# Point mutations in a minibinder against UreD

The target was urease accessory protein UreD.

Target sequence: MNPSVDLIDFGDAHGVTDLATFVGRARVAVPDGAVRLQVPAPGLLVATVAILEGTGLMGEGTVLGLRVVSIREAAPGVDATVSFRSVSDRLARHREEETTFSVPATTVTPSWAGLTPPRQGWERVGLLDGAAVRRIAEQGIAEVAEQPHQGGGGAAVAALRRRVWGAMSDTVPPIAAGLAFGAHVLGFLRPGETAAVATCGRWTRLSTVRGHVLMR

Starting minibinder sequence: QRLSQRAAQRYFGDYAFRDPREAFEDARRLFQAASEEDRSELLRFLIEAIRVLKRSGVDAEDFRRVRSFFATLLFFTDFSKEESEELIEAIR

All structures and binding outcomes described here were predicted computationally, and none was measured.

## Round 1: F75M

F75M in the binder was predicted to lower affinity for the target sharply. In the starting design, Phe75 of helix 4 lay against target Pro40, Val46, Val68 and Arg119 and made a backbone hydrogen bond to Arg119. With methionine, the binder could not be placed reliably. This largely hydrophobic pocket probably needed a broad, rigid ring, which a flexible side chain could not replace. The starting sequence remained the working design.

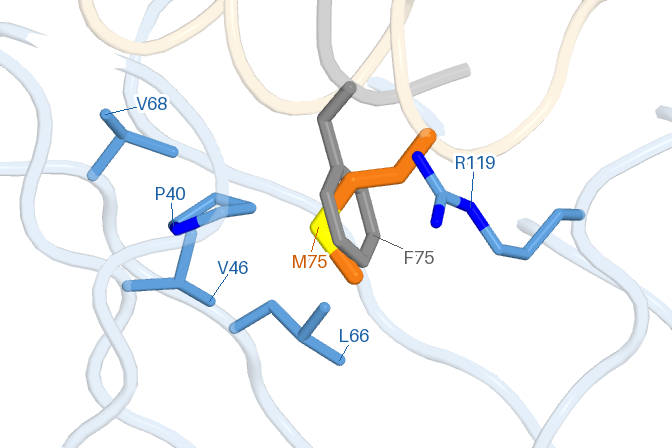
F75M, with the old side chain in gray, the new one in orange, and target Pro40, Val46, Leu66, Val68 and Arg119 in blue. Each close-up shows one of several predicted models, with close polar atoms joined by dashes; the text goes by what most predictions agree on, which may be fewer bonds.

## Round 2: S68D

When S68D was introduced, the computed verdict for binding was improvement. Ser68, in binder helix 4, had hydrogen-bonded to the backbone of target Val209. Aspartate bonded instead to the backbone of target Ser70, rested against Val69 and formed a salt bridge with target Arg67, which apparently outweighed the nearby negative charge of target Asp18.

Elsewhere, binder Arg64 gained a hydrogen bond to the backbone of target Phe10, binder Glu61 met target His14, and binder Gln32 made a backbone hydrogen bond to target Arg124. Binder Thr72 and Ile91 lost their contacts with target His212 and Ser70, respectively. S68D entered the working design.

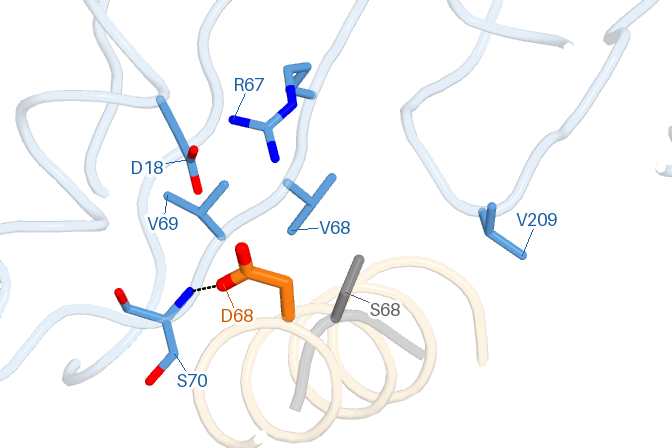
S68D beside target Asp18, Arg67, Val69, Ser70 and Val209.

## Round 3: E25D

With E25D made, predicted recognition of the target continued essentially unaltered. Neither glutamate nor aspartate at this position in binder helix 2 kept a lasting contact with UreD, so shortening the side chain while preserving its charge presumably disturbed little. The working design retained Glu25.

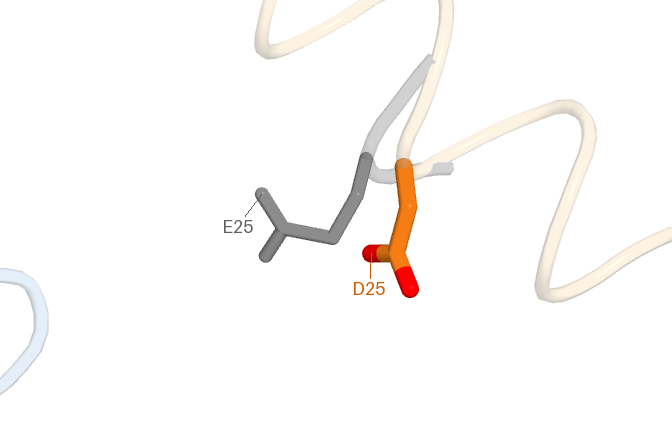
E25D, with no target residue near enough to be drawn.

## Round 4: Q32E

Q32E was expected to leave affinity about intact. Gln32, in binder helix 2, made a backbone hydrogen bond to target Arg124, and glutamate preserved it. Binder Thr72 also regained its hydrogen bond to target His212. A polar side chain of similar shape seemed acceptable here, but the added charge brought no evident benefit, and the mutation was not kept.

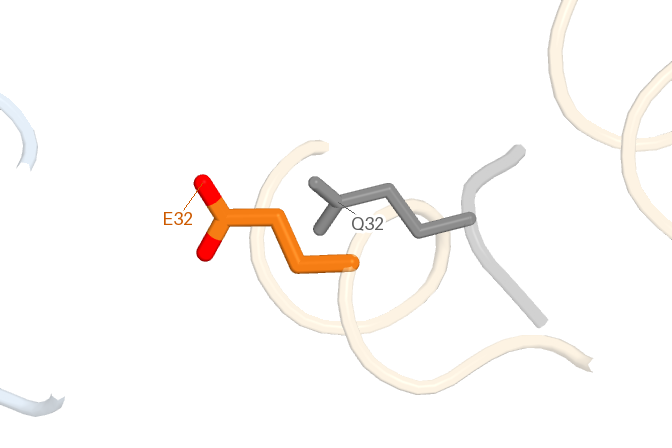
Q32E, with no target residue within drawing distance.

## Round 5: D78K

On introduction of D78K, the modelled result for binding was impairment. Asp78, in the binder loop after helix 4, lay against target Gln120, as did lysine. Farther away, binder Glu61 left target His14, and binder Arg64 traded its hydrogen bonds to the backbone of target Phe10 and Ser70 for a salt bridge with Asp18. A positive charge may have been ill suited to this target loop, which also carried Arg119. Asp78 was retained.

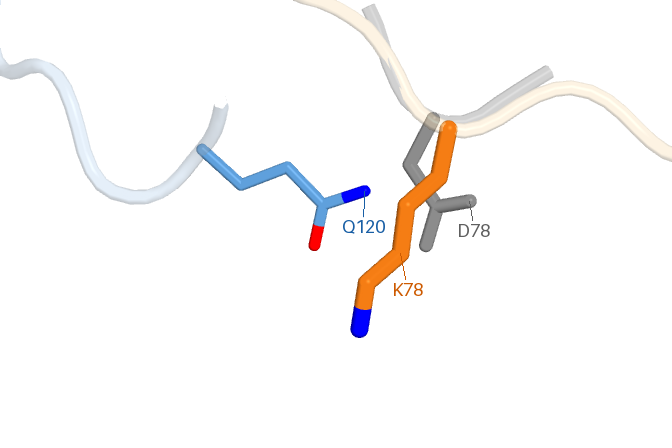
D78K next to target Gln120.

## Round 6: R21Y

Once R21Y was made, recognition was predicted to deteriorate. Neither side chain at this site in binder helix 2 touched the target consistently. Nevertheless, binder Arg64 lost its hydrogen bond to target Phe10 and paired with Asp18, while binder Arg65 lost its own salt bridge to Asp18 and exchanged the neighbourhood of target Arg67 for that of Arg190 and Arg210. The effect was probably indirect, as no contact at position 21 explained it. The mutation was dropped.

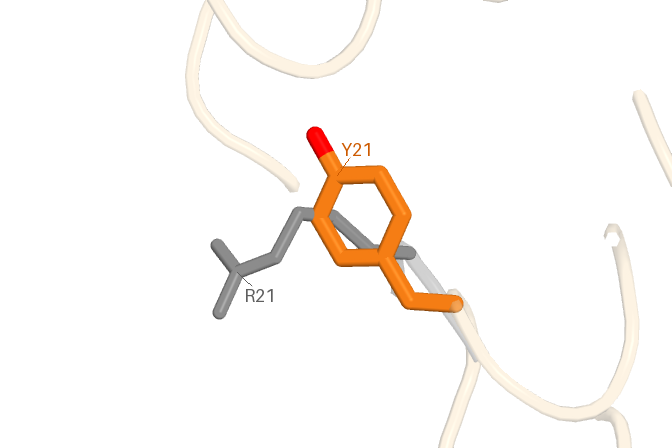
R21Y, with no target residue close enough to appear.

## Round 7: D68E

D68E was expected to lower affinity greatly. Binder Glu68 kept the salt bridge with target Arg67 and the contact with Val69, but lost the hydrogen bond to the Ser70 backbone. Binder Arg64 shifted from target Phe10 and Asp12 to Asp18, and binder Glu61 left target His14. Because the charge was unchanged, the extra methylene was the likely cause, carrying the carboxylate out of register with the target backbone. Asp68 stayed in the working design.

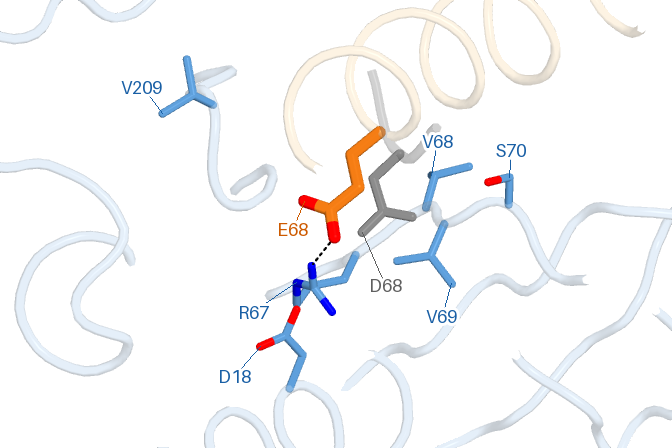
D68E among target Asp18, Arg67, Val69 and Ser70.

## Round 8: R67K

When R67K was introduced into the binder, the computed verdict was no appreciable change in binding. Binder Arg67, in helix 4, formed a salt bridge with target Asp12 and a hydrogen bond to the backbone of Phe10. Lysine kept only the salt bridge, suggesting that positive charge was the main requirement here. The mutation was not carried forward.

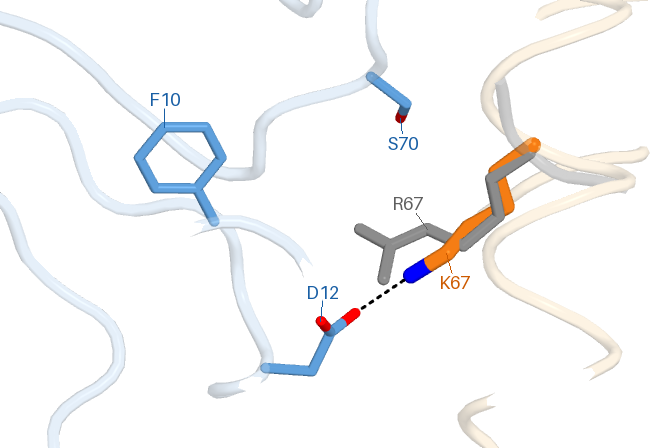
Binder R67K with target Phe10, Asp12 and Ser70.

## Round 9: F76N

With F76N made, predicted recognition deteriorated severely. Phe76, in binder helix 4, nestled against target Arg119, Arg205 and His212, whereas the asparagine variant gave no dependable bound structure. An aromatic ring offers a broad face to arginine and histidine side chains, and a small polar amide probably could not supply that surface. Phe76 was retained.

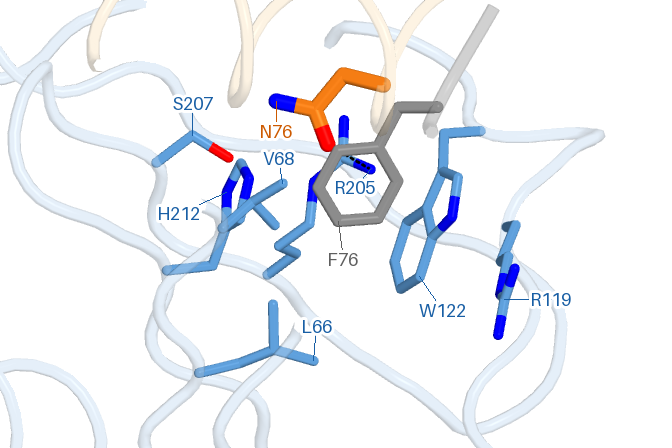
F76N surrounded by target Leu66, Arg119, Trp122, Arg205 and His212.

## Round 10: I88V

I88V was predicted to leave affinity roughly as it was. In the working design, Ile88 of helix 5 only grazed target Pro42, and the shorter valine made no persistent contact. That peripheral touch appeared to contribute little. The working design kept isoleucine.

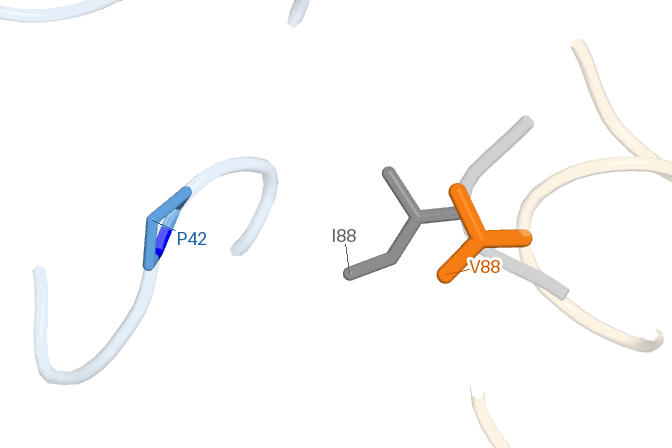
I88V near target Pro42.

## Round 11: D78S

When D78S was introduced, modelled binding was impaired. Serine in the binder loop formed a hydrogen bond to target Gln120, where aspartate had simply rested against it, and binder Arg65 lost its salt bridge with target Asp18. Since both serine and lysine fared worse while still touching Gln120, the negative charge of Asp78, or its influence on loop shape, may have mattered more than that contact. The mutation was set aside.

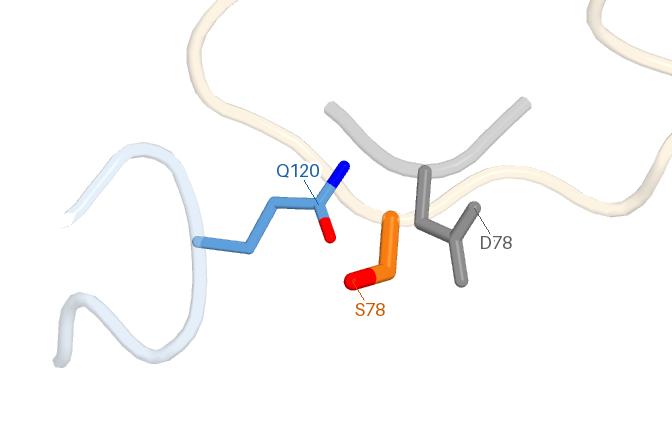
D78S alongside target Gln120.

## Round 12: D68N

After D68N, recognition was predicted to continue much as before. Binder Asn68 kept the contact with target Val69 and the hydrogen bond to the Ser70 backbone. It gave up both the salt bridge with target Arg67 and the like-charge encounter with Asp18, and binder Arg65 no longer paired with Asp18. Taken with D68E, this suggested that length and hydrogen bonding counted for more than charge, although the lost attraction and repulsion might also have cancelled. Asp68 was kept.

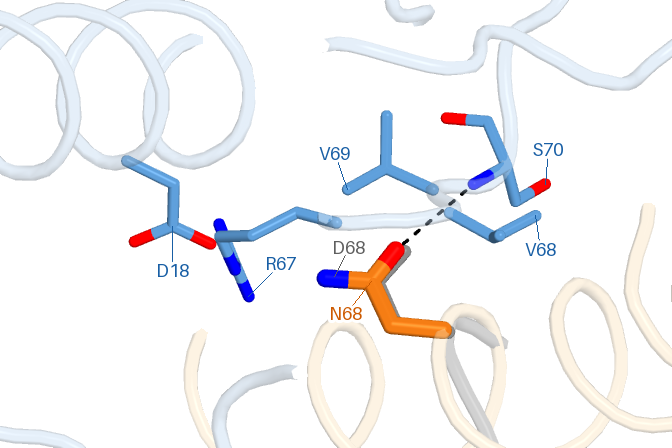
D68N with target Asp18, Arg67, Val68, Val69 and Ser70.

## Round 13: A71N

A71N was expected to reduce affinity by a large margin. Ala71, in binder helix 4, sat against the target strand at Val68, Val69 and Ser70. Asparagine reached target Leu44 and hydrogen-bonded to Ser70, but lost touch with Val69. Binder Arg64 also lost its bonds to the backbone of target Phe10 and Ser70, and binder Arg67 its salt bridge with target Asp12. The larger side chain probably kept the helix from seating closely, costing more than its new contacts returned. Ala71 was retained.

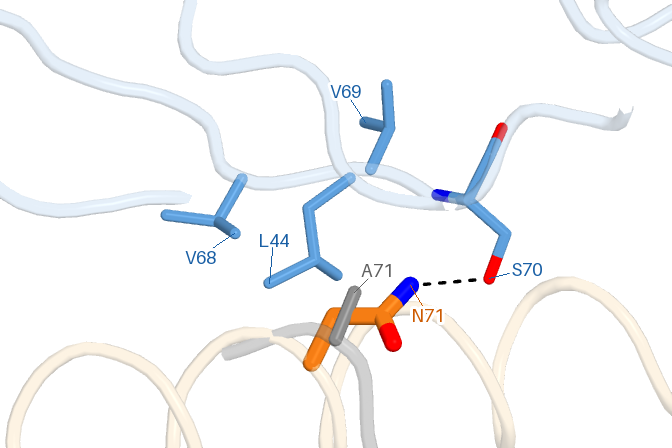
A71N facing target Leu44, Val68, Val69 and Ser70.

## Round 14: Q32I

With Q32I introduced, the predicted verdict for binding was impairment. Binder Ile32 preserved the backbone hydrogen bond to target Arg124, so the contacts did not explain the decline. As glutamate had been tolerated, a hydrophobic, β-branched residue may have suited this part of helix 2 less well than a long polar one. The working design kept Gln32.

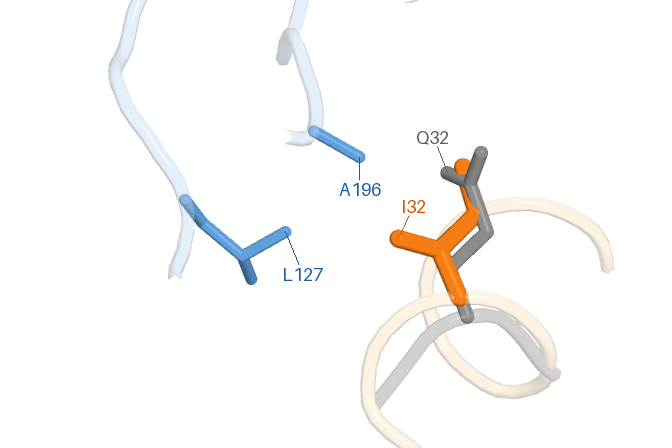
Q32I, with the old binder overlaid on the new pose and target Leu127 and Ala196 shown.

## Round 15: R64M

Once R64M was made, computed recognition deteriorated steeply. Arg64, in binder helix 4, hydrogen-bonded to the backbone of target Phe10 and Ser70, formed a salt bridge with Asp12 and leaned on His14. Methionine kept only the His14 contact. It offered a long flexible chain but neither charge nor hydrogen-bond donors, which pointed to the guanidinium group as the link between these separate target segments. Arg64 was retained.

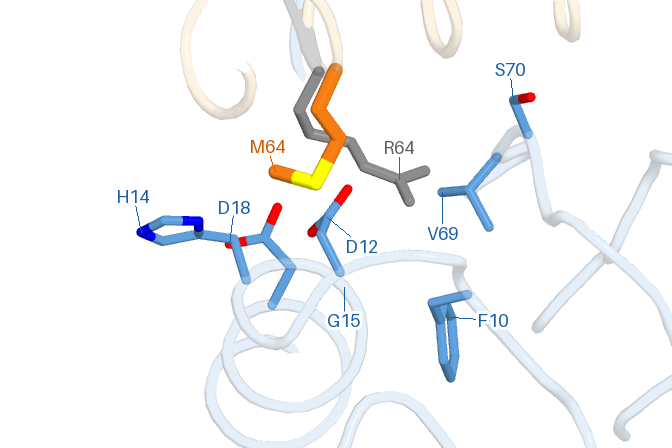
R64M amid target Phe10, Asp12, His14, Asp18 and Ser70.

## Round 16: I50A

I50A was expected to raise affinity for the target. Neither isoleucine nor alanine at this position in binder helix 3 made sustained contact with UreD. At the interface, binder Arg65 lost its salt bridge with target Asp18 and moved away from the like charge of target Arg67. These changes did not account for the gain, having also accompanied D78S and D68N. A smaller side chain might have altered how the binder's helices fitted together. I50A joined S68D in the working design.

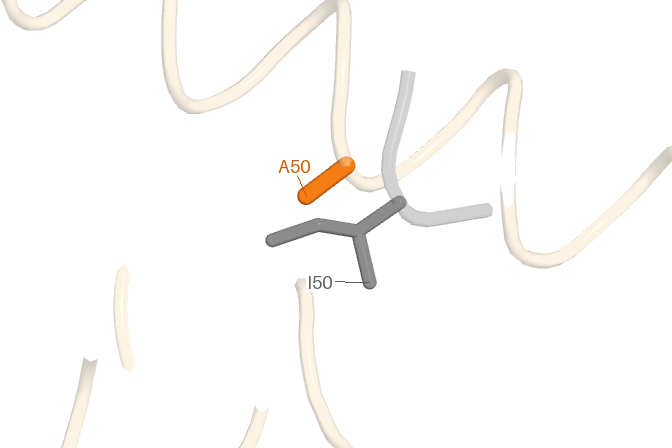
I50A, with no target residue lying close enough to show.

## Round 17: L74W

When L74W was introduced, the modelled outcome for binding was severe impairment. Leu74, in binder helix 4, lay against target Leu44. Tryptophan kept that contact and added target Ala41, so no lost contact explained the result. The bulky indole may have fitted poorly at a site suited to a medium-sized aliphatic group. Leu74 was kept.

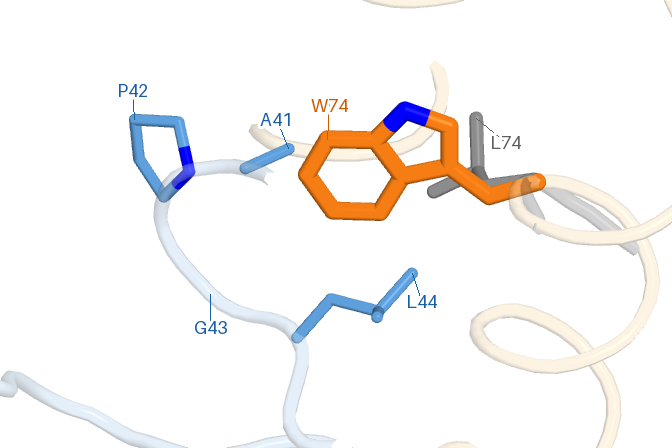
L74W beside target Ala41, Pro42, Gly43 and Leu44.

## Round 18: D68I

With D68I made, recognition was predicted to deteriorate greatly. In the working design, Asp68 no longer paired with target Arg67 but still touched Val69 and hydrogen-bonded to the Ser70 backbone. Isoleucine merely brushed target Val68, Val69, Val209 and Arg210, and binder Arg64 gave up target Phe10, Asp12 and Ser70 for Asp18. The branched, nonpolar side chain could not make the Ser70 hydrogen bond and probably unsettled the neighbouring polar network. The mutation was not adopted.

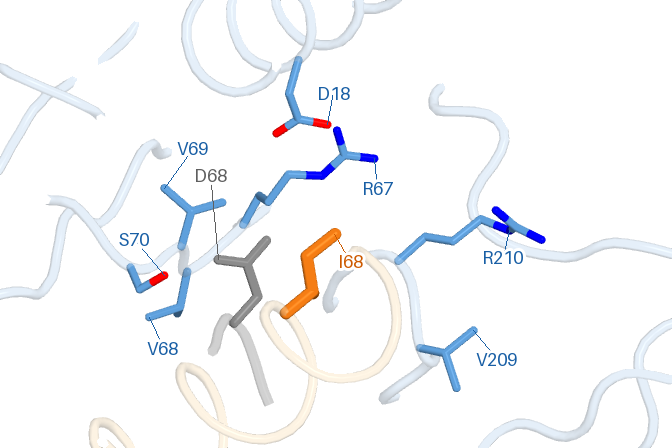
D68I with target Val68, Val69, Ser70, Val209 and Arg210.

## S68D/I50A

The best design overall carried S68D/I50A. It was predicted to bind far better than the starting design, and its interface was modelled with confidence.

Final sequence: QRLSQRAAQRYFGDYAFRDPREAFEDARRLFQAASEEDRSELLRFLIEAARVLKRSGVDAEDFRRVRDFFATLLFFTDFSKEESEELIEAIR

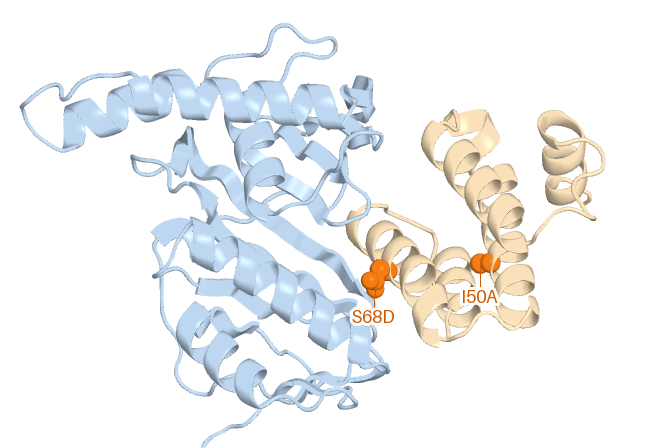
The whole final complex, with the target in pale blue, the binder in pale orange and the S68D/I50A side chains as orange spheres.

## What the predictions favored against UreD

Binder helix 4 carried most of the interface. At one end, the predictions favored aromatic rings, with Phe75 in the pocket of target Pro40, Val46, Val68 and Arg119, and Phe76 against target Leu66, Arg119, Arg205 and His212. Next to these, they favored a moderate aliphatic side chain at binder position 74 and a very small one at 71. Enlarging either was strongly disfavored, even though it brought new contacts.

At the other end, the predictions favored a polar network. Binder position 64 called for arginine to connect target Phe10, Asp12 and Ser70, whereas either arginine or lysine served at binder position 67. Binder position 68 did best with aspartate or asparagine, the only variants tried that hydrogen-bonded to the backbone of target Ser70. Serine did less well, and glutamate and isoleucine far less well. Every mutation that redirected binder Arg64 from target Phe10 to Asp18 weakened predicted binding.

Outside helix 4, the predictions favored aspartate over lysine or serine at binder position 78, glutamine or glutamate over isoleucine at 32, arginine over tyrosine at 21, and alanine over isoleucine at 50, the last two without steady target contact. Conservative mutations at 25 and 88 made little difference. The changes most worth avoiding were removal of either aromatic ring, added bulk at 71 or 74, and disruption of the hydrogen bonds from 64 and 68 to the target backbone.